How can an antibody grip a helical surface where oily side chains lie beside charged groups and a loop's polar backbone? This site on a bacterial DUF892 family protein poses that problem.

Target: MELQDHLHATLKGMMEAINTGATESLVAQIKKIDEIGEALGTEAPPMLRHYLEKRSYAKALDFLEGRDETAAPNC

Starting antibody variable domains: VH: EVQLVQSGAEVKKPGASVKVSCKASGYTSSIPAFHWVRQAPGQGLEWIGGIIPQINMKFYRRKFQGRVTMTADTSTSTVYMELSSLRSEDTAVYYCARGDLTPHILDYWGQGTLVTVSS VL: DVQVTQSPSSLSASVGDRVTITCRSSESILYSKKRHYYSWYLHKPGKAPQLLIYEASNRASGVPDRFSGSGSGTDFTLTISSLQPEDFATYYCQQMEGMSMTFGQGTKVEIK

Predicted structure:
Amino acid sequence: MELQDHLHATLKGMMEAINTGATESLVAQIKKIDEIGEALGTEAPPMLRHYLEKRSYAKALDFLEGRDETAAPNC
Amino acid sequence: EVQLVQSGAEVKKPGASVKVSCKASGYTSSIPAFHWVRQAPGQGLEWIGGIIPQINMKFYRRKFQGRVTMTADTSTSTVYMELSSLRSEDTAVYYCARGDLTPHILDYWGQGTLVTVSS
Amino acid sequence: DVQVTQSPSSLSASVGDRVTITCRSSESILYSKKRHYYSWYLHKPGKAPQLLIYEASNRASGVPDRFSGSGSGTDFTLTISSLQPEDFATYYCQQMEGMSMTFGQGTKVEIK
């Protein structure tokens, strides 16, 4: 499994846990996302790396799913 | 003891924006959620939206989407709500409230901020 | 969106009375072992709302025993077993679905 696909799956799992209130592992999920982001390093697309550094996880997920919110000039 | 202290009352004209702050102090959970709830005169409580600052995640009620922006400064433990394109019906007391993600409750509330929109 | 309706919208009562307030959600509900979180809040003019009951039946810290919550599915009830002078206020039920919150329209409990 590519690191970016692993990141995508982990982000989806975190969002679902938040939506269902099953948030006991949220700290561990955030730690895992940070670890994958570090492993991707400069191989990650610049905007994805920016989102992970800022912990903008909803935007990171939108990026990975091809929802082009950056078509507007603002980030 | 957790305390939420909000910024002072504001008077605005229609079409303007208002930004209300809410500073948290005391012990908090590792990943708190903050919510904004308002009460217009003679009306009930209305949820506007919320933010989970540590993951920069925001949830807005559809009615307010496009007019509300919620931000946080974790270094000062402060959350903000900005409401733009104000109308007279936005006159209300605006509350911030803190909840944990489990069990999804609003157990700490700020003192409220009166925002008056008048010409 | 889920709508939440309280009844009655107001009531008059005396100190010592038993008071019952009902909250009903517009949807029949999740059957996948998820549950809607229902909470009850007390609100007095000039003060912030106060959490009374969470997850339908748990009293929040410092809330007196006279307050109890019950219910399941779409119907939830707040009961005050013996009304005290400080209990004259407006009561709101609140349902959470995901991160979205919906408040009932409120029930004003007034002195008779």

HC and LC denote the binder's heavy and light chains, each numbered sequentially. Nothing here is measured: a model predicts the structures, and its interface score decides each outcome. Each design modifies the parent sequence, the best so far, and substitutions carry forward only where stated.

## Design 1

Problem: LC Lys34 rests against target Thr20, and LC Gly98 grazes target Asn19. What does LC K34Q + G98A do?

Solution: The score is essentially unchanged. Gln34 leaves Thr20, while Ala98 still grazes Asn19, suggesting that the lysine contact is dispensable and a methyl group fits.

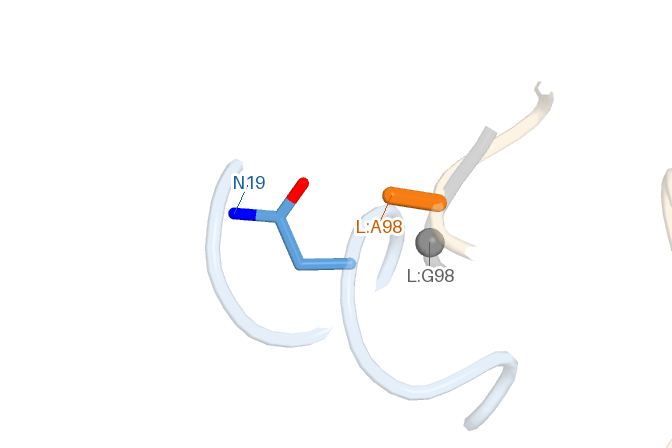
LC G98A beside target Asn19, with the old residue gray, the new orange and the target blue. In every panel, a dashed line is a polar contact in that particular model; the description keeps to bonds found in a majority of the models.

## Design 2

Problem: HC Ile31 touches target Val27 and Ile30; HC Ile55 touches target Ile30 and Tyr57. How does HC I31L + I55P fare?

Solution: It underperforms in silico, with no reliable pose. Proline may distort the loop, although leucine could also contribute.

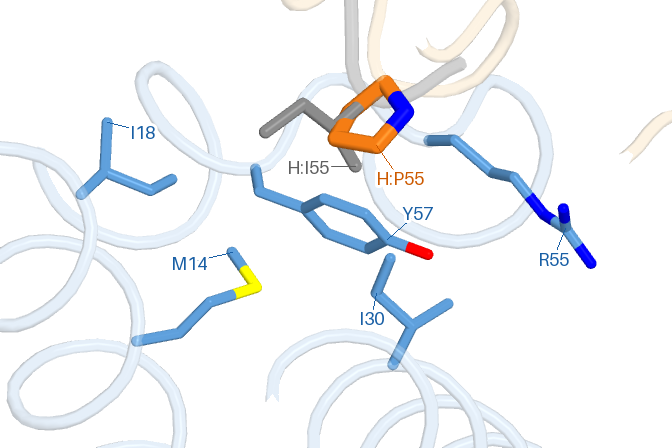
HC I55P near target Ile30 and Tyr57.

## Design 3

Problem: HC Asn56 hydrogen-bonds to target Ser56, while LC Tyr31 lacks a stable contact. What follows from HC N56H + LC Y31N?

Solution: A predicted gain, and both substitutions are kept. His56 bonds to the backbone of target Lys54, while Asn31 remains unengaged. Histidine may reach a better partner, but neither substitution is tested alone.

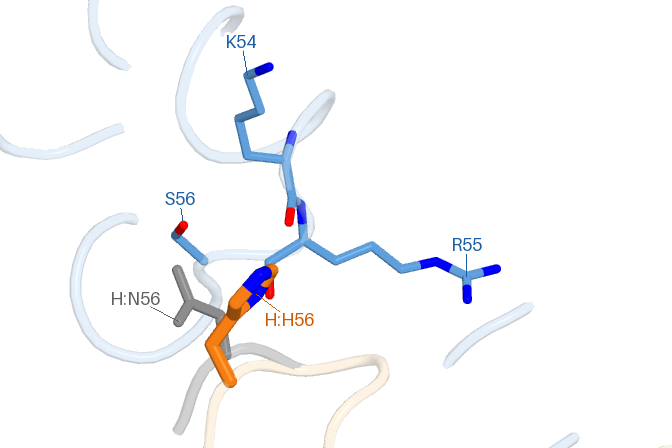
HC N56H beside target Lys54, Arg55 and Ser56.

## Design 4

Problem: HC Met57 lies against target Met15, and LC Gly98 skims target Ile18 through Gly21. What about HC M57V + LC G98L?

Solution: The modelled interaction gets much weaker, and placement is uncertain. Valine may lack methionine's reach, and leucine may crowd the target.

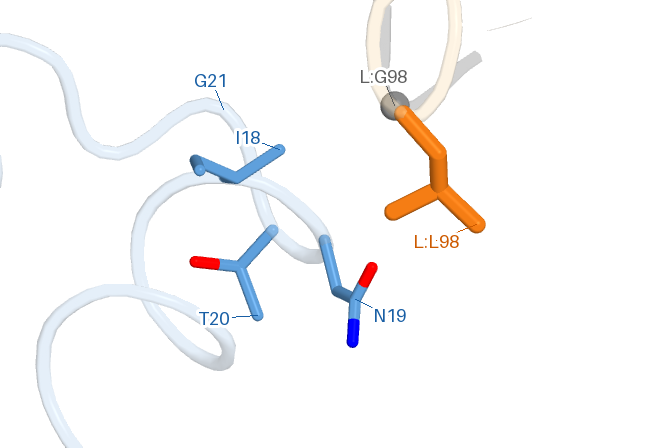
LC G98L beside target Ile18 through Gly21.

## Design 5

Problem: HC Ile55 meets target Ile30 and Tyr57, and HC Phe59 covers target Ile18. How does HC I55P + F59T compare?

Solution: It is far inferior by the score. No dependable pose emerges, plausibly because both substitutions shrink the hydrophobic surface.

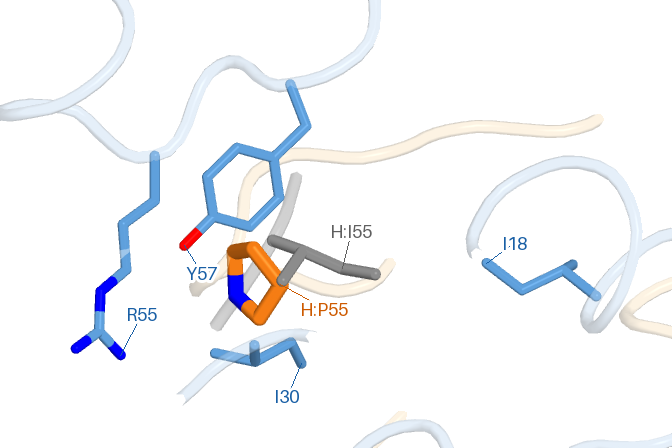
HC I55P near target Ile18, Ile30 and Tyr57.

## Design 6

Problem: HC Ile31 touches target Val27 and Ile30. LC Arg35 bonds backbone to backbone with target Thr20, touches Gly21 and Ala22, and salt-bridges Glu24. What does HC I31V + LC R35Q change?

Solution: It performs comparably in silico. Val31 preserves the hydrophobic packing, but Gln35 disengages. The contacts do not explain why this costs so little.

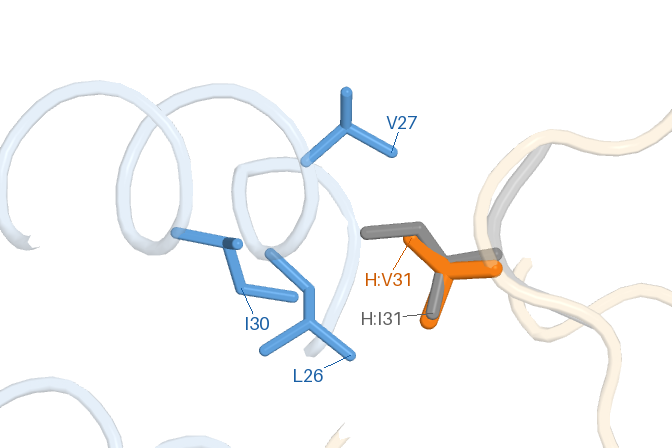
HC I31V near target Leu26, Val27 and Ile30.

## Design 7

Problem: HC Ile52 has no consistent target partner, and LC Lys33 brushes target Glu16 and Thr20. What comes of HC I52G + LC K33Y?

Solution: A large predicted loss, without a trustworthy pose. The old contacts offer little explanation; glycine might loosen its loop, or tyrosine might fit poorly.

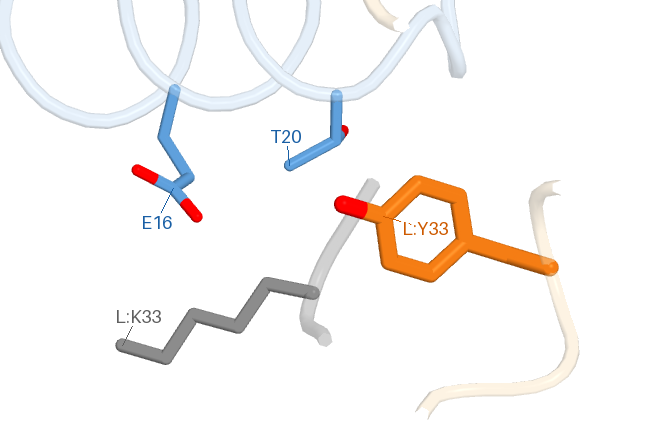
LC K33Y, overlaid on the parent's pose, near target Glu16 and Thr20.

## Design 8

Problem: LC Tyr37 hydrogen-bonds to target Gly21's backbone, and LC Gly98 skims target Ile18 through Gly21. How does LC Y37A + G98M perform?

Solution: It is inferior by the score and cannot be placed reliably. Alanine cannot supply tyrosine's bond, and methionine may be too bulky.

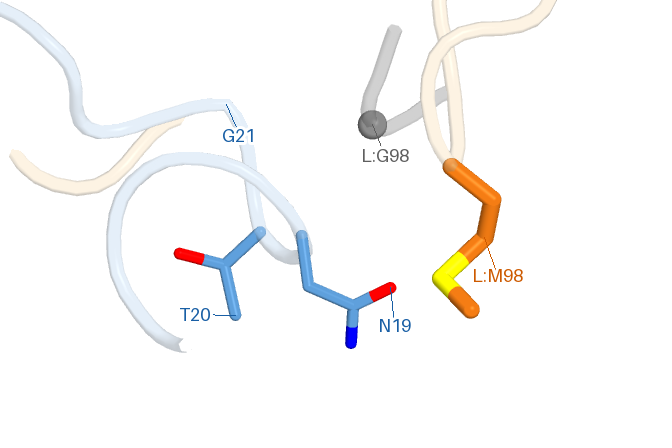
LC G98M, overlaid on the parent's pose, near target Asn19 through Gly21.

## Design 9

Problem: HC Ile31 and Ile55 share target Ile30, also touching Val27 and Tyr57 respectively. What happens with HC I31V + I55L?

Solution: It underperforms badly in silico, leaving the pose unresolved. Since design 6 tolerates Val31, suspicion falls on Leu55, which is similarly oily but branches differently from isoleucine.

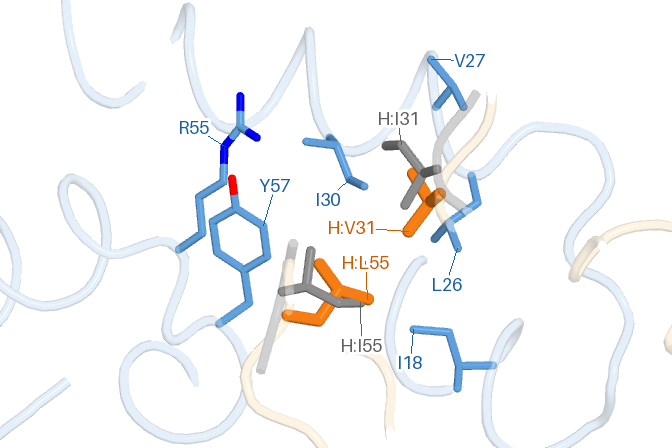
HC I31V + I55L near target Val27, Ile30 and Tyr57.

## Design 10

Problem: HC Gln54 grazes target Arg55, and LC Lys33 brushes target Glu16 and Thr20. Where does HC Q54F + LC K33N lead?

Solution: The modelled interaction gets stronger, making this the parent sequence. Phe54 lies against target Ile30 and Arg55, while Asn33 touches and hydrogen-bonds to target Glu24. Both aromatic packing and polar pairing may contribute.

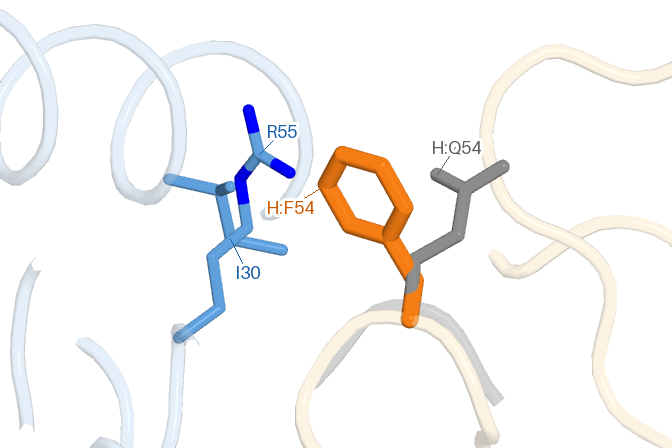
HC Q54F beside target Ile30 and Arg55.

## Design 11

Problem: LC Ser32 lightly touches target Ala22, as LC Gly98 does Ile18 through Gly21. What does LC S32I + G98F bring?

Solution: The predicted loss is large. Ile32 finds no stable partner, Phe98 presses on target Asn19, the pose shifts, and LC Tyr37 loses a hydrogen bond to target Glu24. The ring may push the binder aside.

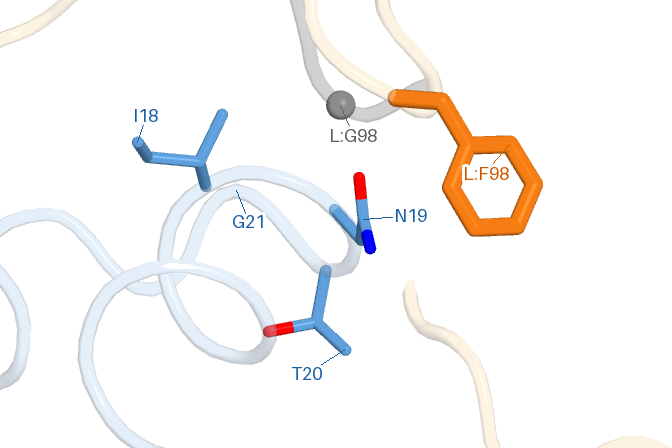
LC G98F beside target Ile18 through Gly21.

## Design 12

Problem: HC Phe54 and Ile55 share target Ile30, also meeting Arg55 and Tyr57 respectively. How does HC F54W + I55Y fare?

Solution: By the score it is far inferior, with no convincing placement. The larger side chains may overfill this patch.

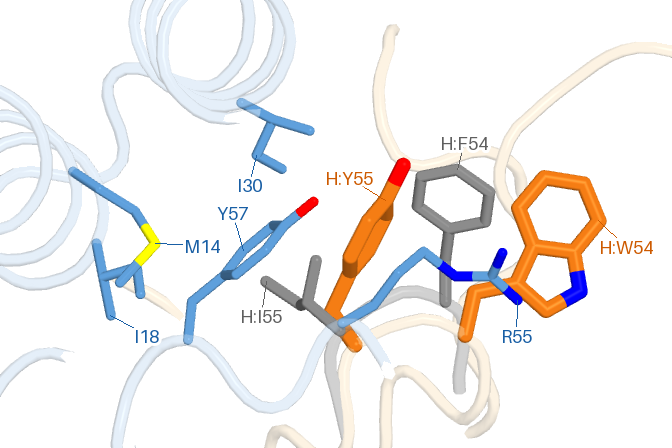
HC F54W + I55Y near target Ile30, Arg55 and Tyr57.

## Design 13

Problem: HC Phe59 covers target Ile18, and LC Tyr37 hydrogen-bonds to target Glu24 and Gly21's backbone. What about HC F59Y + LC Y37D?

Solution: The modelled interaction weakens. Tyr59 retains Ile18, but Asp37 disengages, perhaps too short or repelled by Glu24. New contacts from HC Ile31 to target Leu26 and HC His104 to target Thr23 apparently cannot compensate.

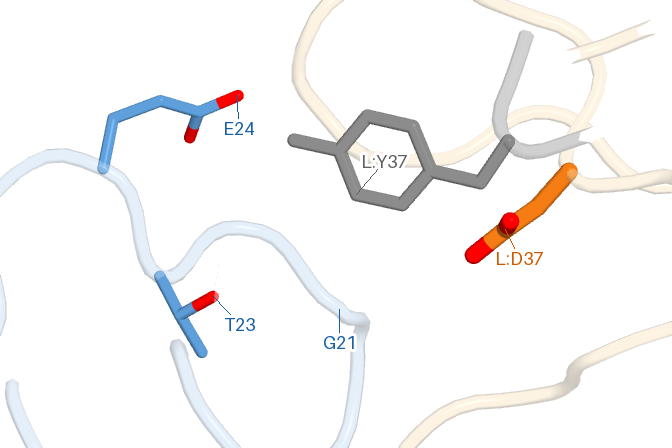
LC Y37D near target Gly21, Thr23 and Glu24.

## Design 14

Problem: HC Phe54 meets target Ile30 and Arg55, and LC Asn33 bonds to target Glu24. What results from HC F54K + LC N33H?

Solution: A predicted loss. His33 keeps the bond, and HC His104 gains bonds to target Gly21 and Thr23. However, Lys54 replaces aromatic packing with positive charge near Arg55, a likely repulsion.

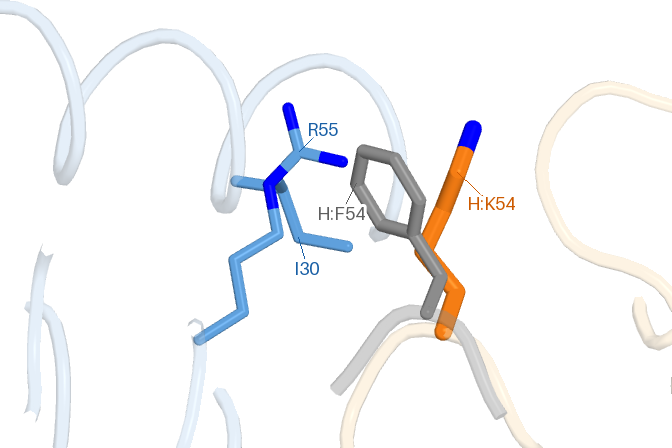
HC F54K beside target Ile30 and Arg55.

## Design 15

Problem: HC Thr102 rests on target Glu24, while LC Met96 lacks a stable contact. How does HC T102E + LC M96R compare?

Solution: It greatly outperforms the parent sequence in silico and replaces it. Glu102 touches and hydrogen-bonds to target Thr23 and Glu24, the latter through its backbone. Arg96 bonds to target Gly21's backbone, and LC Met99 gains contact with Thr23. Together these seem to outweigh the nearness of the like-charged glutamates.

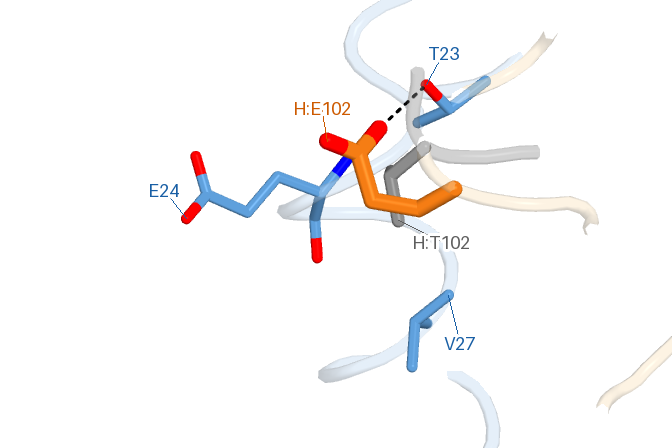
HC T102E near target Thr23, Glu24 and Val27.

## Design 16

Problem: LC Tyr37 now just brushes target Gly21 and Ala22, and LC Gly98 skims target Ile18 through Gly21. What does LC Y37R + G98E do?

Solution: The modelled interaction weakens sharply. Arg37 is unengaged, Glu98 meets target Asn19, and the binder moves. HC His104 gains target Gly21, but HC His56, Leu101 and Glu102 lose interactions with target Ser56, Val27 and Thr23 respectively. Crowding at LC position 98 is again plausible.

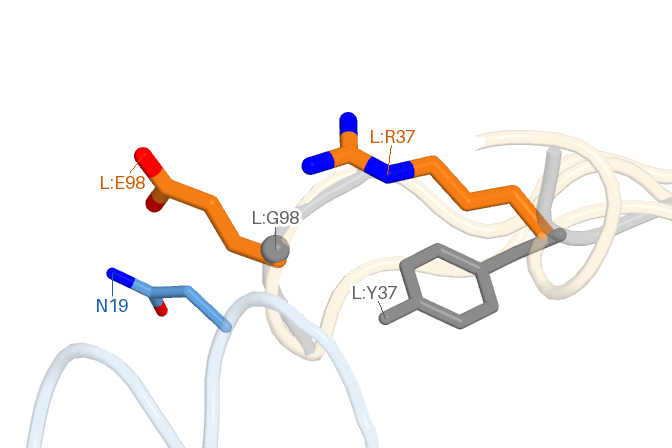
LC Y37R + G98E with target Asn19, the old binder overlaid on the new pose.

## What this target wants

Design 15 is the best overall, far superior to the start by the score. It carries HC Q54F + N56H + T102E and LC Y31N + K33N + M96R.

Final sequence: VH: EVQLVQSGAEVKKPGASVKVSCKASGYTSSIPAFHWVRQAPGQGLEWIGGIIPFIHMKFYRRKFQGRVTMTADTSTSTVYMELSSLRSEDTAVYYCARGDLEPHILDYWGQGTLVTVSS VL: DVQVTQSPSSLSASVGDRVTITCRSSESILNSNKRHYYSWYLHKPGKAPQLLIYEASNRASGVPDRFSGSGSGTDFTLTISSLQPEDFATYYCQQREGMSMTFGQGTKVEIK

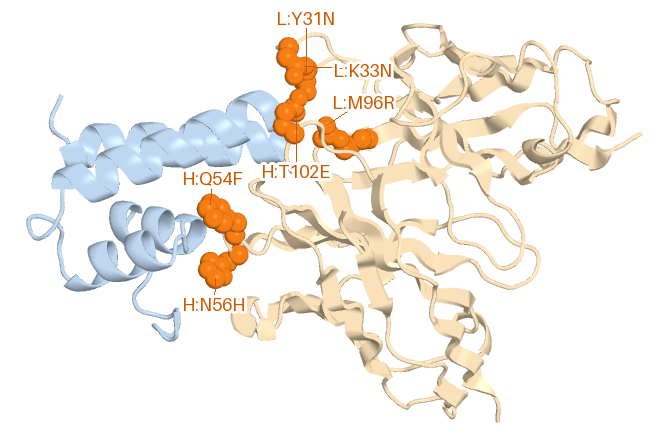
The final complex, with the target pale blue, the binder pale orange and substituted side chains as orange spheres.

The predictions favor hydrophobic coverage of the target's helices: HC Ile31 (or valine), Phe54 and Ile55 around target Ile30; HC Met57, HC Phe59 and LC Met99 on target Ile18; and HC Leu101 on target Leu26 and Val27.

They also favor polar side chains that reach the target's backbone: HC His56 to Lys54, LC Arg96 to Gly21, and HC Glu102 to Glu24, with a further bond to Thr23. LC Arg35 salt-bridges target Glu24, although it appears replaceable in an earlier parent sequence.

Because substitutions come in pairs, the warnings are inferences. The predictions disfavor replacing HC Ile55 or LC Tyr37, placing positive charge beside target Arg55, and putting bulky residues at LC position 98, where glycine or alanine fits.